Designing a nanobody against the bacterial UPF0225 protein Tbd_0687

Target sequence: MKRPVEGCTCGSGRPYEACCGRYHAGEPPADAETLMRARYSAYVRGLEAYLRASWHAATRPPTLDLDSTPRPQWIGLTVVSHAPLDATHATVEFVARYKLNGRAFRLHETSRFERVNGNWLYVDGEIRE

Starting nanobody: EVQLVESGGGVVQPGGSLRLSCAASGFTYSSLLMYWYRQAAGIERELIASIFLDIFPYYVDSVKGRFTISRDNSENTMYLQMNSLRAEDTGLYYCARPVVIRRRDSSSPIRVYMYWGQGTLVTVSS

Modelled complex:
């Protein structure tokens, strides 16, 4: 019996090790959408250090606790659009779905990204609805 | 014009409860991050709780288990439920959020300011 090959949680269709796992291991994402997908997978996997390291220093919260209860169960990610604004600025619009205490929710966000010293970083976002 | 307006402060006995509210208005978008700080007399403001995405609360050790942060984005309002209040919780409670300033030209650095409410006084005394 073959083991199933699971795609990356970010929805790219590639195995984790060939997708977000590369970025979690230290490879810098080439663009904002790639970073956004890697950050989503970091939320799924509880990788708080990756989330903090990929956050723009000016907007990074002083506190982030991924172990708080109740803990979300991430169901899926859909990237709606990726808008490179220039060489160092971009936005990514996405919908993330999750369950919290068995109840389903959606997060629809347009996120802003900036490239600083060659590295794409998450800045902030706007909830859409 | 932007505003953060706290309410719900008052005088309570030790062991009592209060629920603080922070109503946001006039901002072009809701912040993903919001904070509660408090300031006791003669001391710098201190962070006591934060919430990210309505999903990830954070609490400093001195209030964890006693305080609960939440928010209602449909009403642009954040709350702090404070239970088992102690004399040490006395102070002026501020809500705060970041304001991210983007210039139209793409070369300008991002600037971030913390926007503060006026505060609401909580007094815990026997």
């Amino acid at each position: 019996m073959k083991r199933p090959v699971e795609g990356c949680t970010c929805g790219s269709g590639r195995p984790y090790e060939a997708c977000c796992g590369r970025y979690h291991a230290g490879e810098p994402p080439a663009d904002a959408e790639t970073l956004m997908r890697a950050r989503y997978s970091a939320y799924v996997r509880g990788l708080e250090a990756y989330l903090r390291a990929s956050w723009h220093a000016a907007t990074r919260p002083p506190t982030l606790d991924l172990d708080s209860t109740p803990r979300p169960q991430w169901i899926g990610l859909t990237v709606v659009s990726h808008a490179p604004l220039d060489a160092t600025h971009a936005t990514v619009e996405f919908v993330a779905r999750y369950k919290l205490n068995g109840r389903a929710f959606r997060l629809h966000e347009t996120s802003r990204f900036e490239r600083v010293n060659g590295n794409w970083l998450y800045v902030d976002g706007e909830i859409r609805e | 014009e932007v505003q953060l307006v706290e309410s719900g402060g008052g005088v309570v006995q030790p062991g009592g409860s209060l629920r603080l509210s922070c109503a946001a208005s006039g901002f072009t978008y809701s912040s993903l991050l919001m904070y509660w700080y408090r300031q006791a007399a003669g001391i710098e403001r201190e962070l006591i709780a934060s919430i990210f995405l309505d999903i990830f609360p954070y609490y400093v050790d001195s209030v964890k288990g006693r305080f609960t942060i939440s928010r209602d984005n449909s009403e642009n309002t954040m709350y702090l439920q404070m239970n088992s209040l102690r004399a040490e919780d006395t102070g002026l409670y501020y809500c705060a959020r970041p304001v991210v300033i983007r210039r139209r030209d793409s070369s300008s650095p991002i600037r971030v300011y913390m926007y503060w409410g006026q505060g609401t006084l909580v007094t815990v005394s026997s």

The nanobody's CDR2 lies against a hydrophobic patch that includes target Tyr43, Trp55, Leu66, Pro72 and Trp74. CDR1 meets target Pro61, Pro62 and Glu126, while CDR3 reaches target His89, Arg112 and Glu114. Numbering is sequential along each chain.

All structures and outcomes here are computed predictions, and real binding may differ. Each step mutates the template, the best design so far.

1. What does Phe56Met + Tyr58Phe do in CDR2? It is predicted to weaken binding greatly. Phe56 lay among target Tyr43, Leu66, Pro72 and Trp74, and Tyr58 against target Thr63. The variant cannot be placed reliably, and either the lost ring or the lost hydroxyl could be responsible.

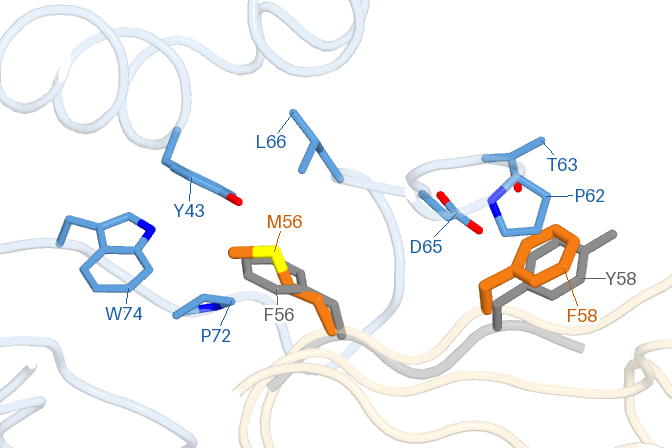
Phe56Met + Tyr58Phe near target Tyr43, Thr63 and Trp74, with old side chains gray, new ones orange and target residues blue. Each close-up shows one of several predicted models, with close polar atoms joined by dashes; the description keeps to bonds found in a majority of the models.

2. What about Leu53Gly, in the same loop? The model finds binding far less likely and gives no dependable pose. Glycine removes the side chain that rested on target Leu107, and may also loosen the loop.

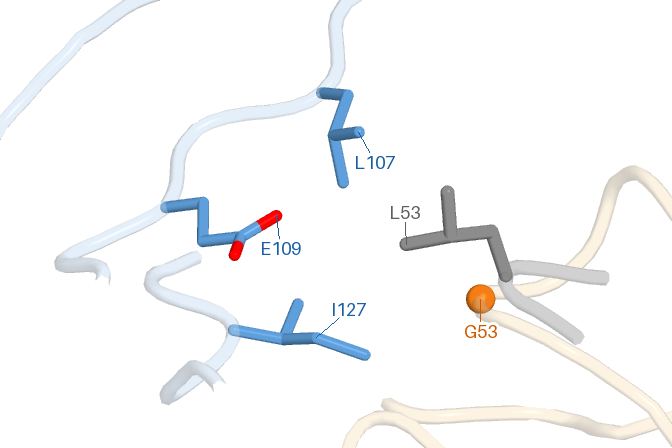
Leu53Gly beside target Leu107.

3. How does Ile110Lys fare in CDR3? It is far inferior by the score. Isoleucine fitted against target His56, Glu114 and Val123. Lysine might have paired with that glutamate, but no convincing complex emerges, suggesting that nonpolar packing matters more here.

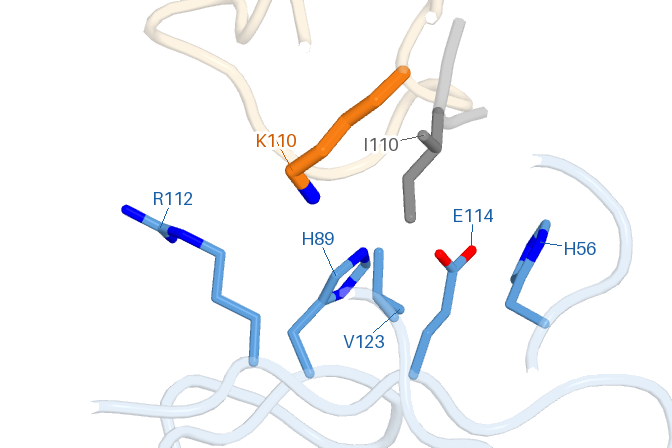
Ile110Lys near target His56, Glu114 and Val123.

4. What follows from Ser50Asn + Phe52Lys in CDR2? Predicted binding weakens sharply, leaving the pose uncertain. Ser50 hydrogen-bonded to target Thr63, and Phe52 met target Tyr43 and Trp55. A charge among those rings is plausibly costly, though the mutations are not tested separately.

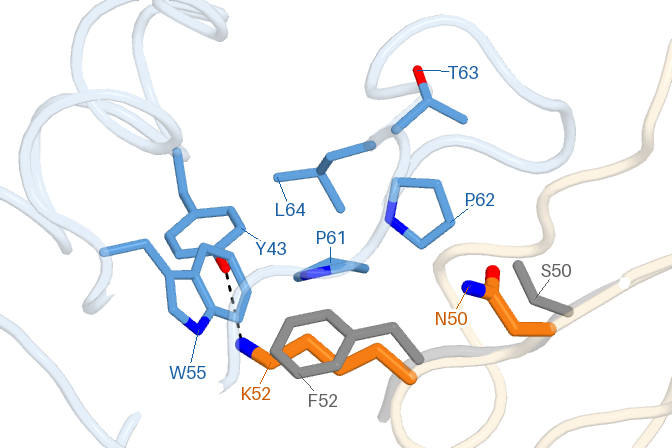
Ser50Asn + Phe52Lys near target Tyr43, Trp55 and Thr63.

5. And Phe52Leu + Ile55Tyr, also in CDR2? By the model, this pair is much less likely to bind and has no settled placement. Leucine may cover target Tyr43 and Trp55 less well, while tyrosine may crowd isoleucine's place against target Pro72 and Tyr98.

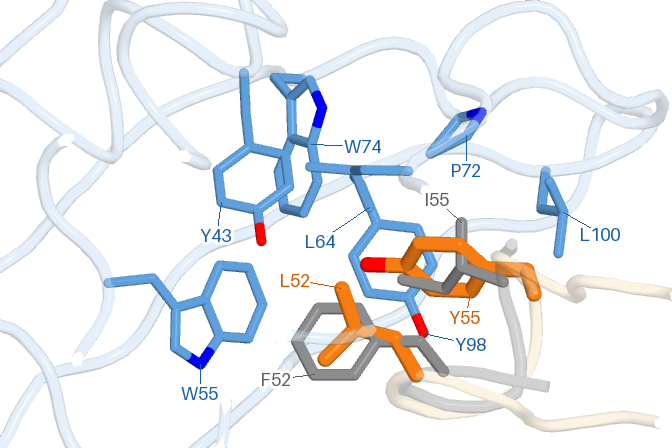
Phe52Leu + Ile55Tyr near target Trp55, Pro72 and Tyr98.

6. What happens with Tyr35Gln in CDR1? Binding is predicted to be far weaker, with no trustworthy pose. Tyrosine lay against target Pro62, and a flexible amide probably cannot replace the favorable packing of an aromatic ring on proline.

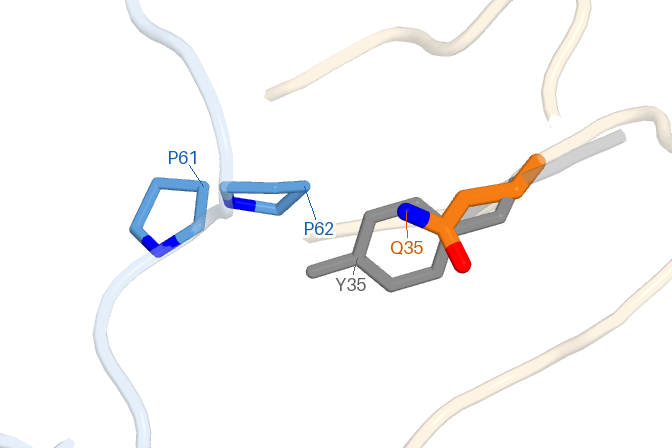
Tyr35Gln beside target Pro61 and Pro62.

7. Where does Ser30Phe + Val100Gly, spanning CDR1 and CDR3, lead? To a design far inferior by the score, with its pose unresolved. Ser30 only grazed target Gly125, and Val100 target Thr59 and Asp124, so the old contacts explain little.

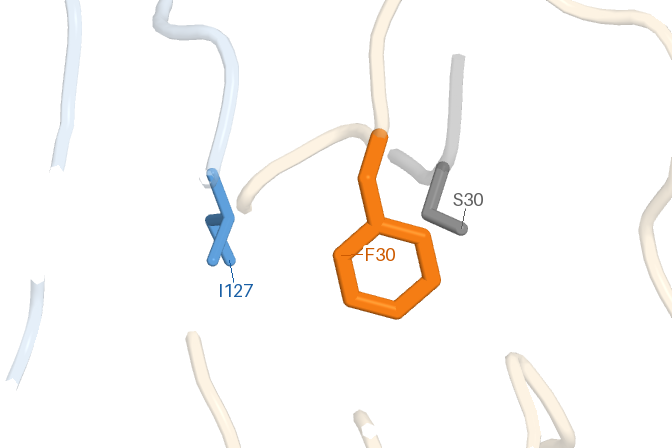
Ser30Phe beside target Ile127.

8. How does CDR2 respond to Ser50Phe + Ile55Pro? Binding becomes much less likely, by the model, and no reliable arrangement appears. Phenylalanine cannot keep serine's hydrogen bond to target Thr63, and proline may distort the loop beside target Pro72 and Tyr98.

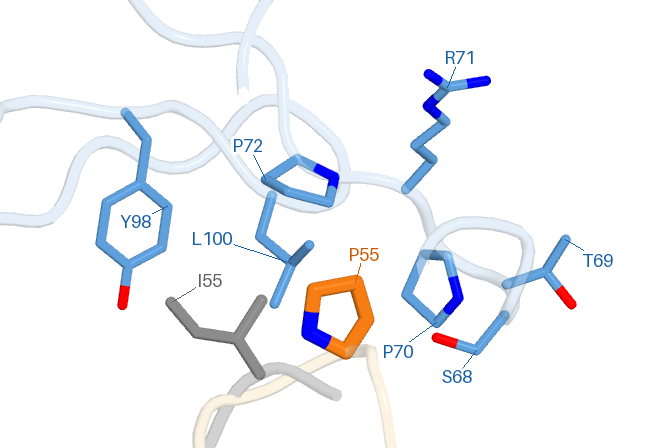
Ile55Pro laid onto the template's pose, near target Pro72 and Tyr98.

9. What does Phe56Tyr do in CDR2? It is predicted to strengthen binding and becomes the template. The ring keeps its neighbors, target Tyr43, Leu66, Pro72 and Trp74, while adding contact with target Leu64 and a hydrogen bond to Trp74. The hydroxyl seems to supply a polar anchor without sacrificing aromatic packing.

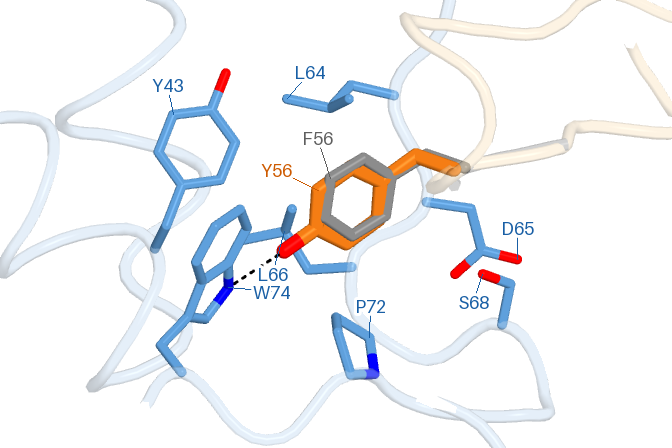
Phe56Tyr among target Tyr43, Leu64 and Trp74.

10. What comes of Ser50Asn + Asp54Arg nearby? Predicted binding is much weaker. Ser50 has no stable partner in this template, and asparagine merely brushes target Thr63. Arginine loses Asp54's hydrogen bond to target Tyr98 and finds no lasting replacement, which may contribute.

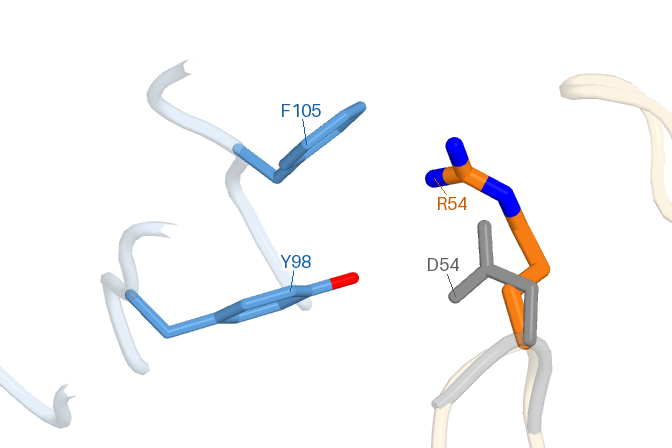
Asp54Arg near target Tyr98 and Phe105.

11. How does Leu33Phe + Arg102Tyr, in CDR1 and CDR3, compare? It is inferior by the score. Phe33 keeps target Pro61 and adds Trp55, while Tyr102 removes a positive charge beside target Arg112 and hydrogen-bonds to His89. Contacts shift elsewhere, however: binder Tyr56 loses target Leu64, and binder Val112 trades target Ala58 for Thr59. That rearrangement may outweigh the gains.

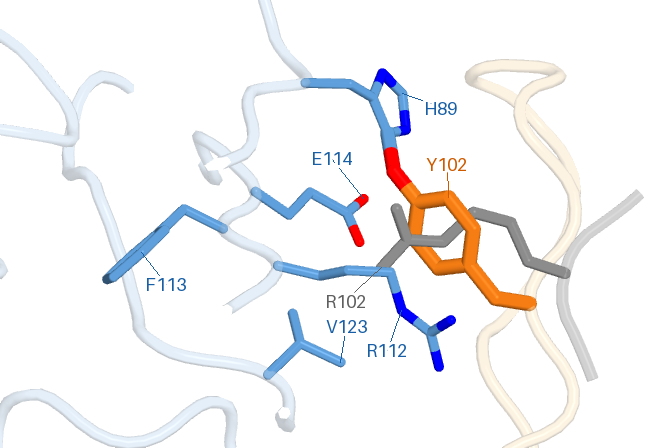
Arg102Tyr near target His89 and Arg112.

12. What about Leu32Ile + Tyr56Phe, in CDR1 and CDR2? The model rates binding far less likely. Ile32 adds target Glu109 and Tyr122 to its neighbors Gly125 and Ile127, but Phe56 loses target Leu64 and Trp74, hydrogen bond included. This fits the hydroxyl's value in step 9, although Leu32Ile may share the blame.

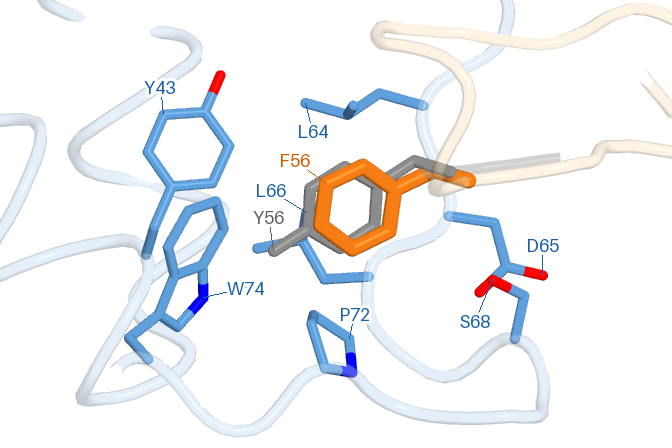
Tyr56Phe near target Leu64 and Trp74.

13. What does Tyr29Arg + Arg104Glu do in CDR1 and CDR3? The pair is superior by the score, and both are carried forward. Tyr29 simply rested on target Glu126, whereas Arg29 forms salt bridges with target Asp124 and Glu126, apparently outweighing repulsion from target Arg112. Neither residue at 104 holds a steady contact, so the bridges are the likelier explanation, though unproven.

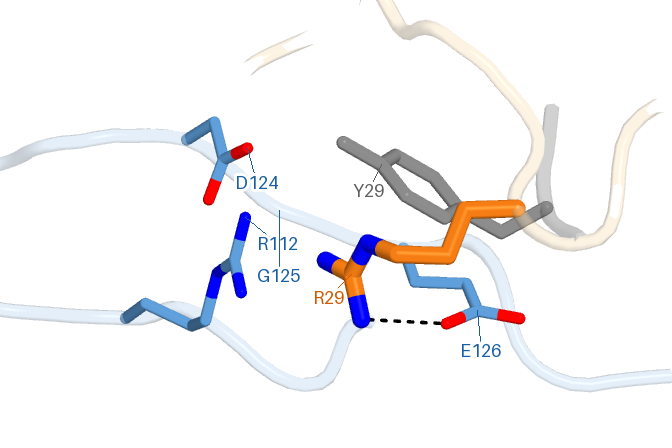
Tyr29Arg near target Arg112, Asp124 and Glu126.

14. And Pro98Lys + Arg102Tyr, both in CDR3? They are predicted to strengthen binding and enter the template. Lys98 hydrogen-bonds to the backbone of target Ala58, where proline had no stable contact. Tyr102 keeps arginine's packing against target His89 and Arg112 and its bond to the Phe113 backbone, sheds the repelling charge, and adds hydrogen bonds to target His89 and Ala90. Since Arg102Tyr also appeared in step 11, its companion mutation or the template seems to matter.

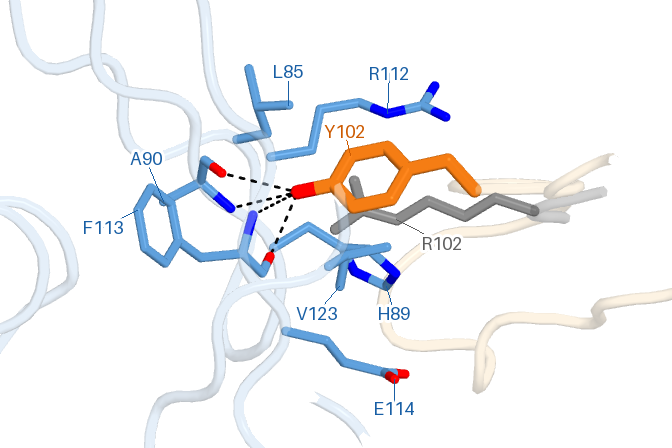
Arg102Tyr among target His89, Ala90, Arg112 and Phe113.

15. How does Pro57Ala + Tyr102Asn fare across CDR2 and CDR3? It is less likely to bind, by the model. Position 57 skims target Ser68 either way. The smaller Asn102 loses tyrosine's packing and hydrogen bonds, scarcely reaching target Arg112, and binder Arg103 loses its salt bridge to target Asp86. The ring may help seat this stretch of loop.

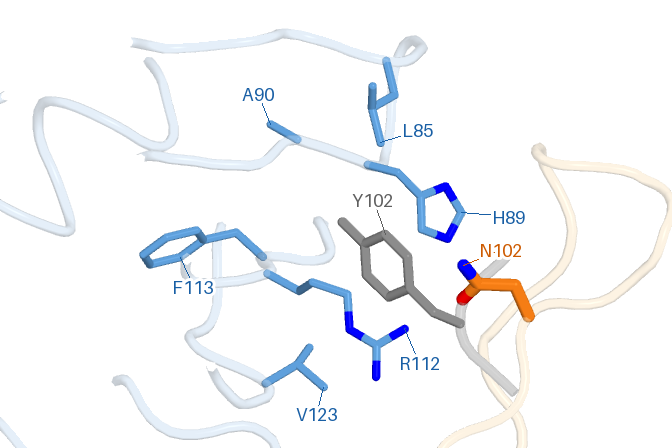
Tyr102Asn near target His89, Arg112 and Phe113.

16. What follows from Arg29Lys + Val100His in CDR1 and CDR3? Binding is predicted to weaken greatly. Lys29 remains near target Arg112 but loses both salt bridges. His100 hydrogen-bonds to target Asp124, which valine only grazed, while binder Tyr102 loses its hydrogen bonds. Positive charge alone may not suffice at 29, or histidine may disturb the network.

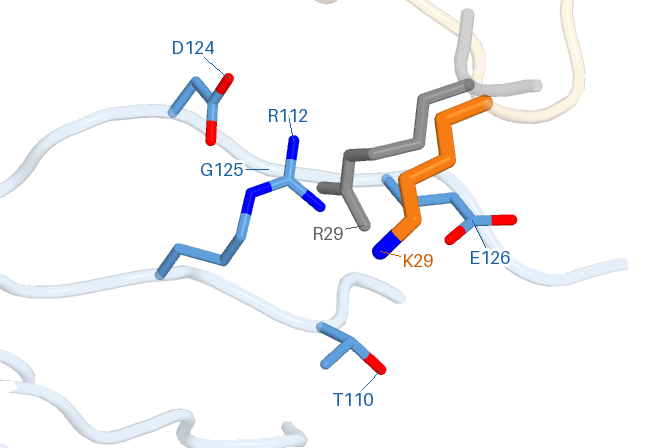
Arg29Lys near target Arg112, Asp124 and Glu126.

The best design comes from step 14 and carries Tyr29Arg + Phe56Tyr + Pro98Lys + Arg102Tyr + Arg104Glu. It is far superior to the start by the score, and its interface is confidently predicted.

Final nanobody: EVQLVESGGGVVQPGGSLRLSCAASGFTRSSLLMYWYRQAAGIERELIASIFLDIYPYYVDSVKGRFTISRDNSENTMYLQMNSLRAEDTGLYYCARKVVIYREDSSSPIRVYMYWGQGTLVTVSS

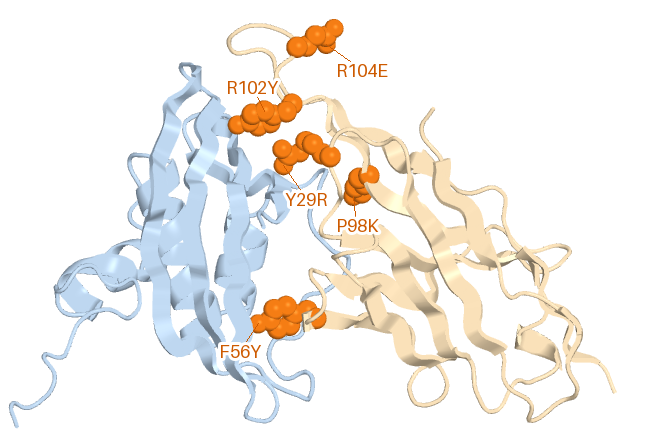
The final complex, with the target pale blue, the binder pale orange and side chains that differ from the start as orange spheres.

What, then, does this target want? The predictions favor tyrosine at binder position 56, filling the hydrophobic patch and hydrogen-bonding to target Trp74, the only gain isolated by a single mutation. They also favor keeping an aromatic ring at 35 and aliphatic side chains at 53 and 110.

On the less direct evidence of paired mutations, they favor retaining binder Phe52 and Ile55, with arginine at 29 facing target Asp124 and Glu126, lysine at 98 reaching the target backbone, and tyrosine at 102 against target His89 and Arg112. They disfavor shrinking the packing residues, putting charge at hydrophobic positions, and gaining new contacts at the expense of established hydrogen bonds and salt bridges.